Biochemist: The target is a bacterial cyclophilin-like domain-containing protein.

Target sequence: MEGKNKINIQIGENVLTATLVENSSAEALFAMLEAGPLTIHMNDYAGMEKVGSIGKLLPTNDQHIKAKPCDLILYLGDSLVIYYESNSWNFTRLGRIEGVTQKELKMILGRGDVTAVLTPAEKETN

Starting minibinder sequence: MLTIEEELRLAVAELKRQGASLQDLAGYLREFRRERGAENPEDMDEVQEVVNEIYYELKEEFENQ

All structures and effects on binding here are computed predictions, not measurements.

True or false: with R30K, the binder no longer binds as well as the starting design.

Structural biologist: True, it is predicted to bind less well. R30, on the binder's second helix, lies against target V51 and S53, forms a salt bridge with D78 and hydrogen-bonds to S79. Lysine keeps only the S79 bond. Positive charge alone seems insufficient without arginine's reach and broad guanidinium group.

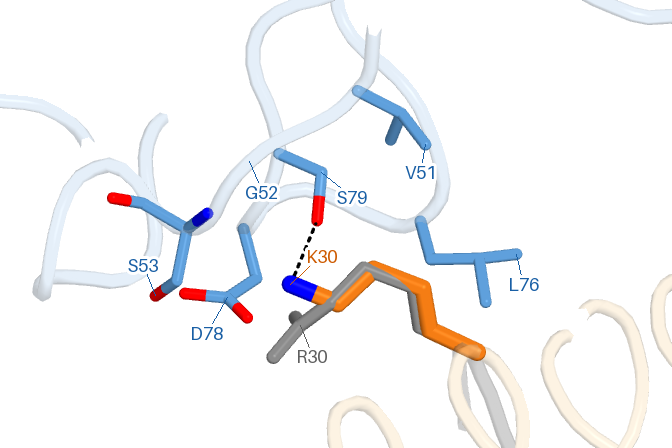
R30K is shown with the old side chain gray, the new one orange and target residues, including V51, S53, D78 and S79, blue. Each close-up shows one of several predicted models, with close polar atoms joined by dashes; a bond that most other predictions lack is treated as absent in the text.

Biochemist: I'm thinking about L22I for the binder. Worth it?

Structural biologist: Probably not; binding is predicted to fall. Binder L22, also on helix 2, rests against target L57. With isoleucine, the binder cannot be placed reliably, so there are no new contacts to compare. Branching nearer the backbone may spoil the fit.

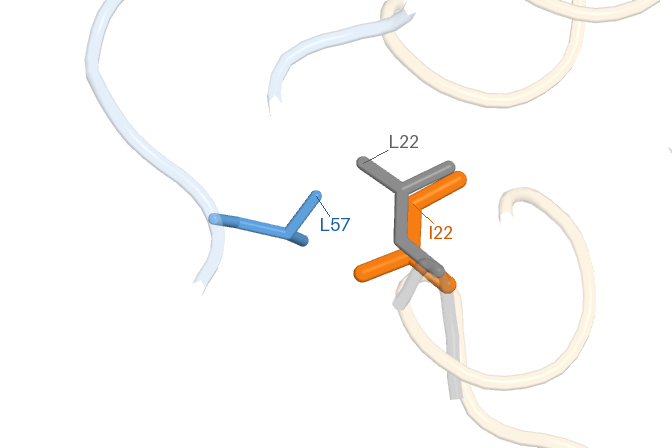
L22I is shown beside target L57.

Biochemist: Estimate whether R34E + E49R improves, impairs or maintains binding.

Structural biologist: It is expected to impair it. Binder R34 on helix 2 originally meets target N43, and binder E49 on helix 3 meets target W89. Reversing both charges leaves the complex uncertain, and neither edit can be blamed individually.

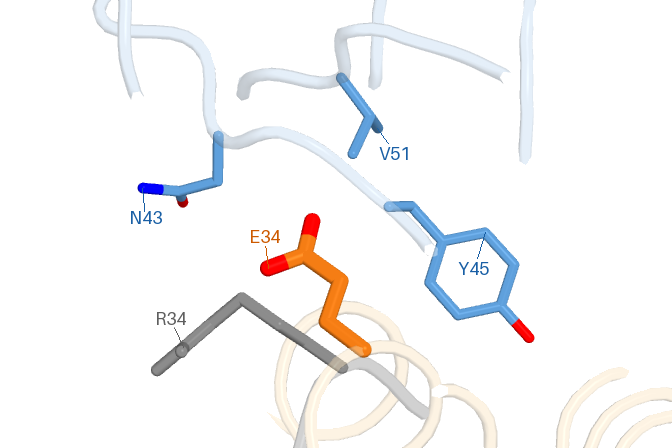
R34E is shown with target N43, Y45 and V51.

Biochemist: Does Q23E + G27E compromise binding relative to the starting design?

Structural biologist: Yes, the predicted loss is large. On helix 2, Q23 hydrogen-bonds to the backbone of target G55 and lies along K56 and L57, while binder G27 grazes target D78. The candidate has no dependable binding geometry. Two new carboxylates near D78 could be repelled, though their effects aren't separated.

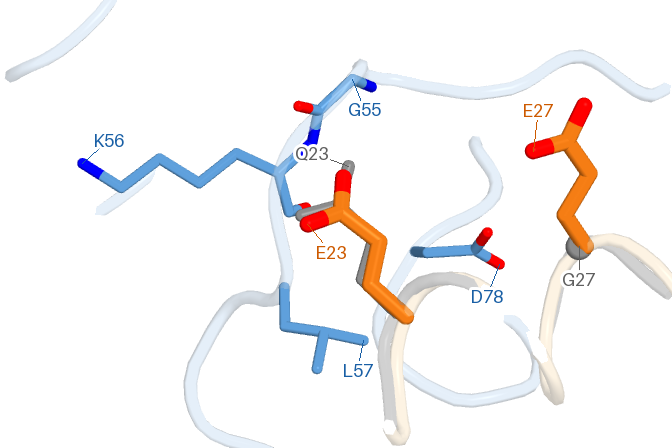
Q23E + G27E is shown with target G55, K56, L57 and D78.

Biochemist: What does G37V do to the binder's affinity?

Structural biologist: It raises the predicted affinity. Glycine at this helix 2 position only brushes target Y45, whereas valine settles against it, plausibly giving the ring a nonpolar partner. Binder Q48 also gains a hydrogen bond to Y45, and binder N52 a contact with target W89. This becomes the best design so far, and V37 carries forward.

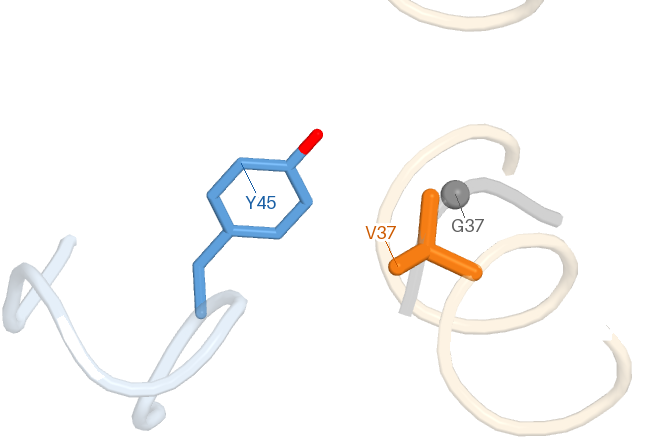
G37V is shown beside target Y45.

Biochemist: Could you give me your verdict on R30K in this new background: a help, a hindrance or neither?

Structural biologist: A major hindrance, by prediction. Lysine again holds on to target S79 but gives up V51, S53 and the D78 salt bridge. Elsewhere, binder K59 picks up target T60, while binder N52 loses target W89. Having V37 apparently doesn't make the arginine dispensable.

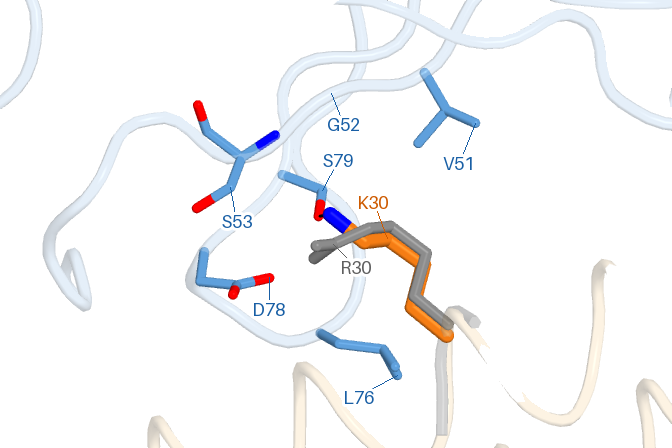
R30K is shown with target V51, S53, D78 and S79.

Biochemist: True or false: with Y55E, the binder falls short of the best design so far.

Structural biologist: True, modelled binding is far weaker. Y55 on helix 3 leans on target L76 and hydrogen-bonds to its backbone. Glutamate yields no trustworthy arrangement of the complex. A charged group is probably a poor partner for that leucine.

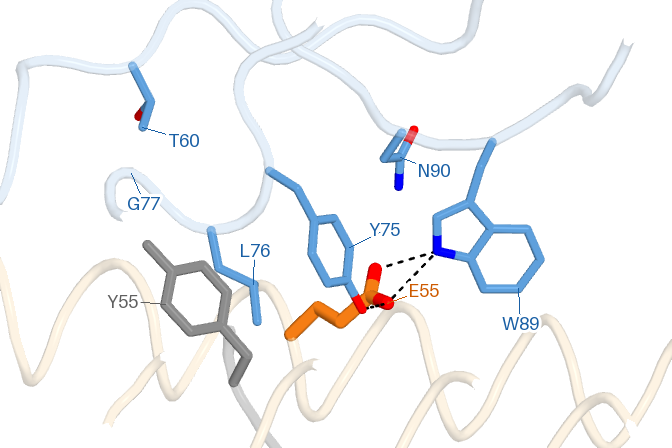
Y55E is shown with target T60, Y75, L76, G77, W89 and N90.

Biochemist: Would L22F be worth it?

Structural biologist: Probably not; binding is predicted to drop sharply. Leucine contacts target L57, but with phenylalanine the binder's placement is unresolved. Since isoleucine also loses, I infer that the site depends on leucine's shape as well as its hydrophobicity.

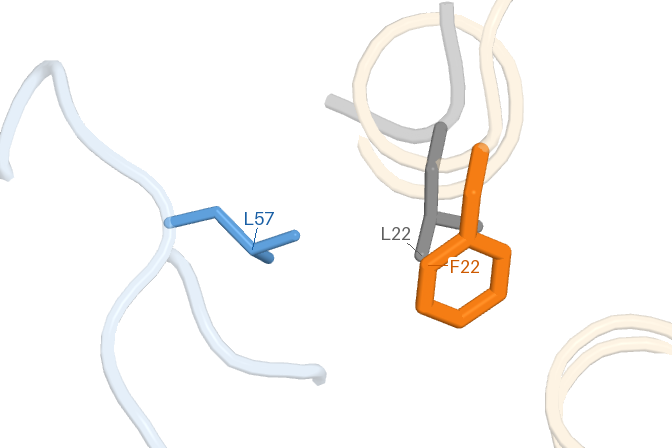
L22F is shown beside target L57.

Biochemist: What's your estimate for Q23L: does it improve, impair or maintain binding?

Structural biologist: It is expected to improve it. Leucine gives up the hydrogen bond to the target's G55 backbone but nestles against G55, K56, L57 and D78. Covering that surface seems worth more than a polar bond that competes with water. L23 joins V37 in the best design so far.

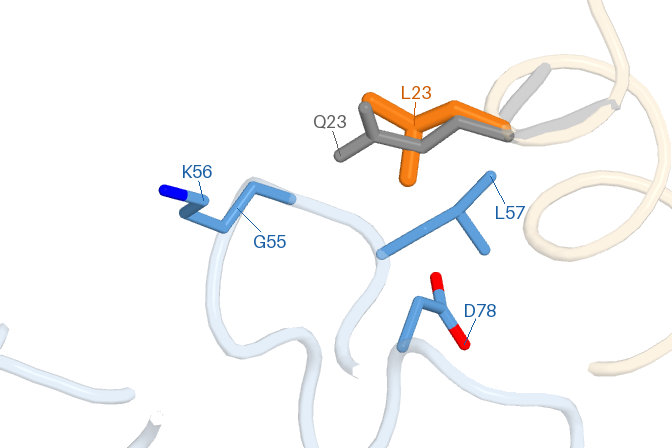
Q23L is shown with target G55, K56, L57 and D78.

Biochemist: Does T3S compromise binding relative to that design?

Structural biologist: No, predicted binding is about the same. Position 3 sits in a binder loop, where neither threonine nor serine makes lasting contact with the target. The edit isn't kept.

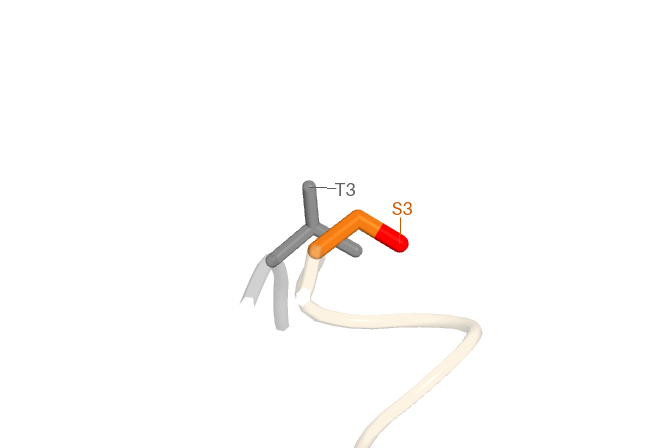
T3S is shown with no target residue near enough to draw.

Biochemist: What does Q48Y do to affinity?

Structural biologist: It lowers the computed affinity. Q48 on helix 3 hydrogen-bonds to target Y45 and Y75 and touches W89. Tyrosine contacts those rings plus F91 and bonds to target N87, but loses the original hydrogen bonds. Binder N52 also loses its Y75 bond and W89 contact, and binder R30 leaves target V51. The bulkier ring may gain contacts at its neighbours' expense.

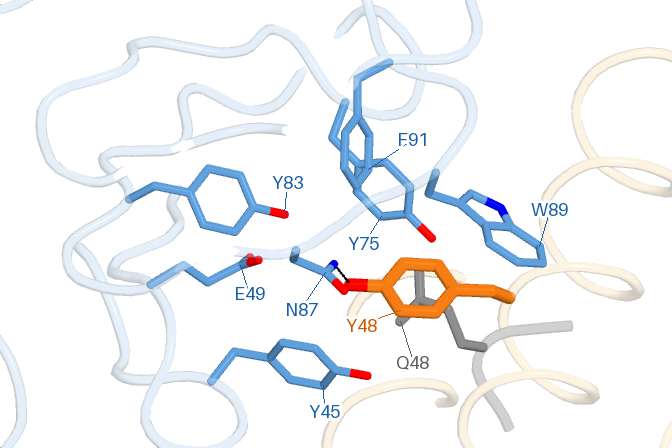
Q48Y is shown with target Y45, Y75, N87, W89 and F91.

Biochemist: Your verdict on R30V: help, hindrance or neither?

Structural biologist: A large predicted hindrance. Valine touches target Y75 and L76 instead of V51, S53, D78 and S79. Binder A26 and L29 gain contacts with target D78 and L76, respectively, but these apparently cannot replace arginine's polar network.

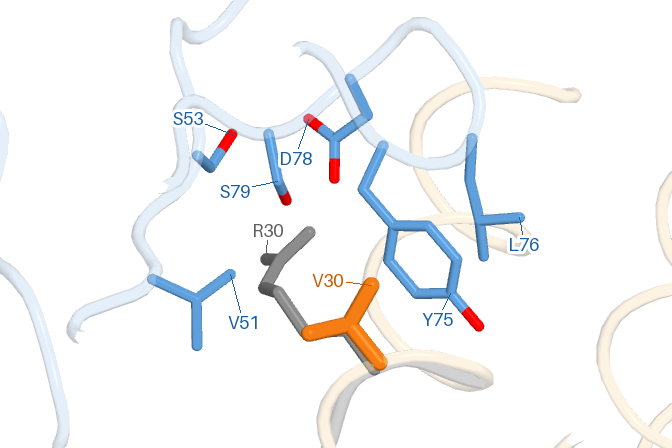
R30V is shown with target V51, S53, Y75, L76, D78 and S79.

Biochemist: True or false: L23E binds less well than the best design so far.

Structural biologist: True, far less well in the prediction. Of leucine's contacts with target G55, K56, L57 and D78, glutamate retains only L57. It makes no salt bridge with K56, and repulsion from D78 or the cost of burying a charge could explain the loss.

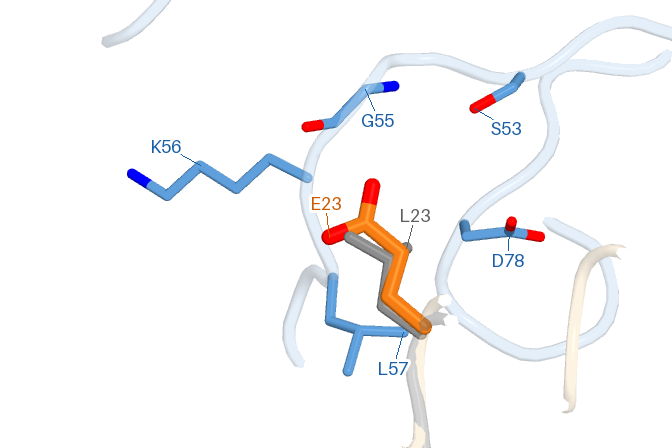
L23E is shown with target G55, K56, L57 and D78.

Biochemist: I'm thinking about Y55M. Worth it?

Structural biologist: Not for binding; little change is expected. Methionine stays against target L76 without the backbone hydrogen bond. Binder A26 and D45 gain contacts with target D78 and W89, respectively, while binder N52 leaves W89 and binder Q48 and Y56 lose their bonds to target Y45 and D62. Alongside Y55E, this suggests that nonpolar contact with L76 matters more than the hydroxyl. Y55 stays.

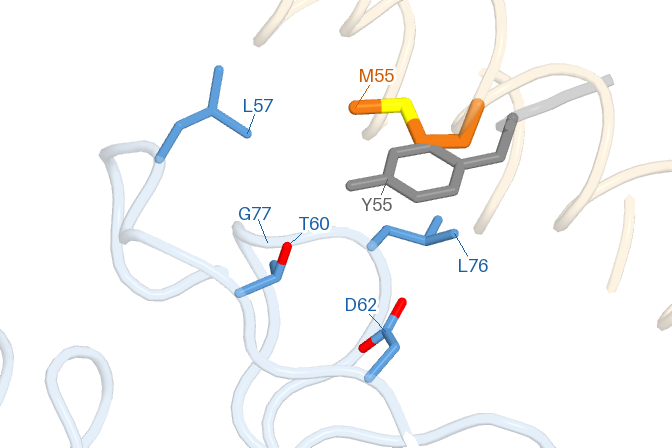
Y55M is shown with target L57, T60, D62, L76 and G77.

Biochemist: Estimate whether A26N + R33L improves, impairs or maintains binding.

Structural biologist: It is predicted to impair it. Both sit on helix 2. Alanine skims target L76 and D78, and asparagine adds a bond to the L76 backbone. Leucine keeps R33's contacts with target Y45 and Y75 but loses the salt bridge to target E49. Binder Q48 and N52 also lose their Y75 bonds, and binder Y55 its L76 bond. The salt bridge is a plausible cause, but the edits aren't separated.

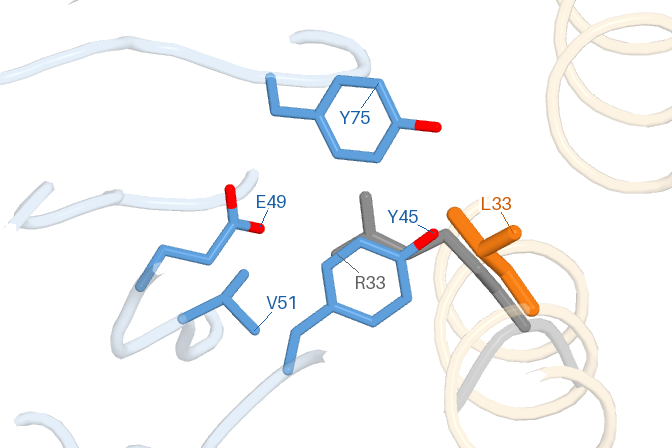
R33L is shown with target Y45, E49, V51 and Y75.

Biochemist: Does R34S compromise binding relative to the best design so far?

Structural biologist: Yes, modelled binding weakens. Arginine reaches target N43, whereas serine only just meets target Y45. It is probably too short to span the gap.

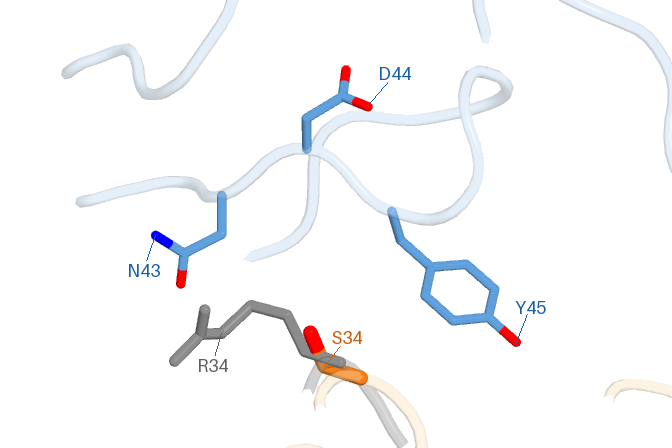
R34S is shown with target N43, D44 and Y45.

Biochemist: What does N52S + I54V do to affinity?

Structural biologist: It raises the predicted affinity, making this the best design so far. On helix 3, N52 touches target Y75 and W89 and hydrogen-bonds to Y75; serine keeps only W89. Binder Q48 loses its Y75 bond too, and position 54 has no stable target contact before or after. The contacts don't explain the gain, and both edits carry forward with neither singled out.

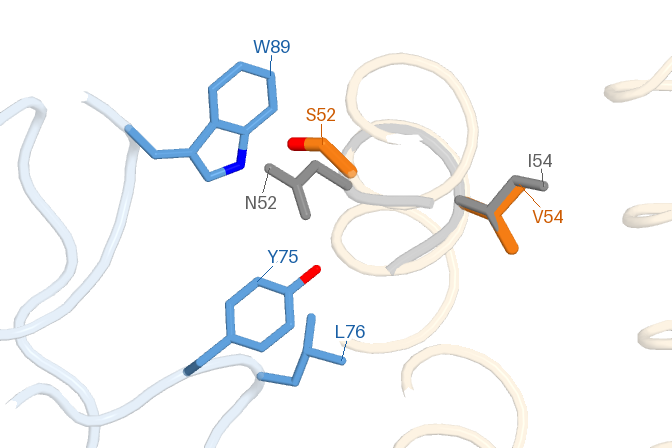
N52S + I54V is shown with target Y75, L76 and W89.

Biochemist: Could you give me your verdict on R33K: help, hindrance or neither?

Structural biologist: A severe hindrance, as computed. Lysine still lies against target Y45 and Y75 and adds a hydrogen bond to Y75, but the salt bridge to target E49 disappears. Binder R30 also loses target S53, and binder Q48 loses Y45. Both replacements of R33 lack that bridge, which suggests it depends on arginine's geometry.

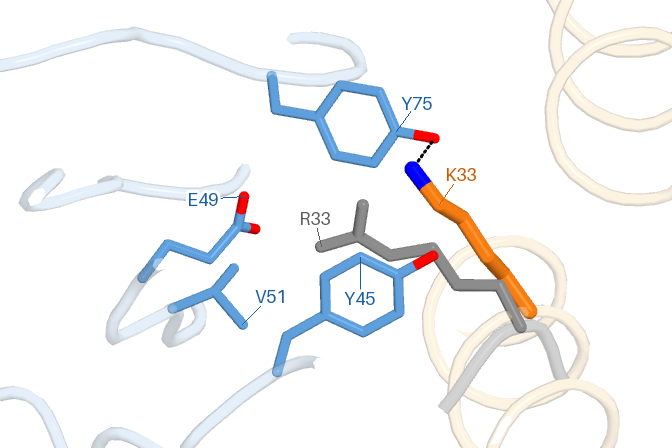
R33K is shown with target Y45, E49, V51 and Y75.

Biochemist: True or false: with E49Y, the binder no longer matches the best design so far.

Structural biologist: False; it is predicted to bind about as well. Binder E49 rests against target W89, while tyrosine makes only glancing contact. That interaction seems to contribute little, and the edit isn't kept.

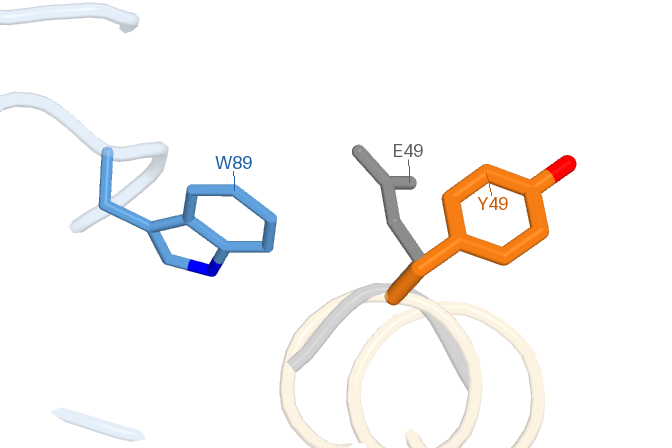
E49Y is shown beside target W89.

Biochemist: Which candidate is best overall?

Structural biologist: The one carrying Q23L + G37V + N52S + I54V. It is predicted to bind far better than the start, with a confidently modelled interface.

Final sequence: MLTIEEELRLAVAELKRQGASLLDLAGYLREFRRERVAENPEDMDEVQEVVSEVYYELKEEFENQ

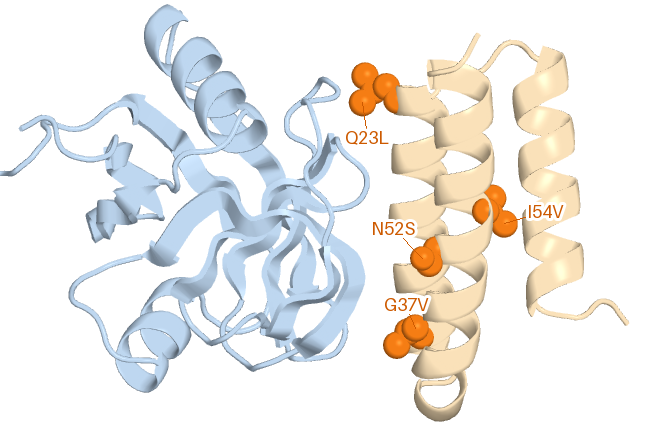
The final complex is shown with the target pale blue, the binder pale orange and side chains that differ from the start as orange spheres.

Biochemist: So what does this target want from a binder?

Structural biologist: On helix 2, the predictions favor arginine at 30 for target D78 and S79, at 33 for target E49, and at 34 to reach target N43. Nonpolar side chains flank these: leucines at 22 and 23 by target L57, and valine at 37 against target Y45.

On helix 3, they favor glutamine at 48 by target Y45 and W89, and tyrosine or methionine at 55 against target L76. Binder S52 and V54 are favored as a pair. Binder Y56 bonds to target D62 and N90, and binder K59 meets target T60, but neither is tested by an edit. Binder positions 3 and 49 tolerate serine and tyrosine, respectively.

The predictions argue against acidic residues at 23 or 55, isoleucine or phenylalanine at 22, tyrosine at 48, and shortening the interface arginines, even to lysine at 30 or 33.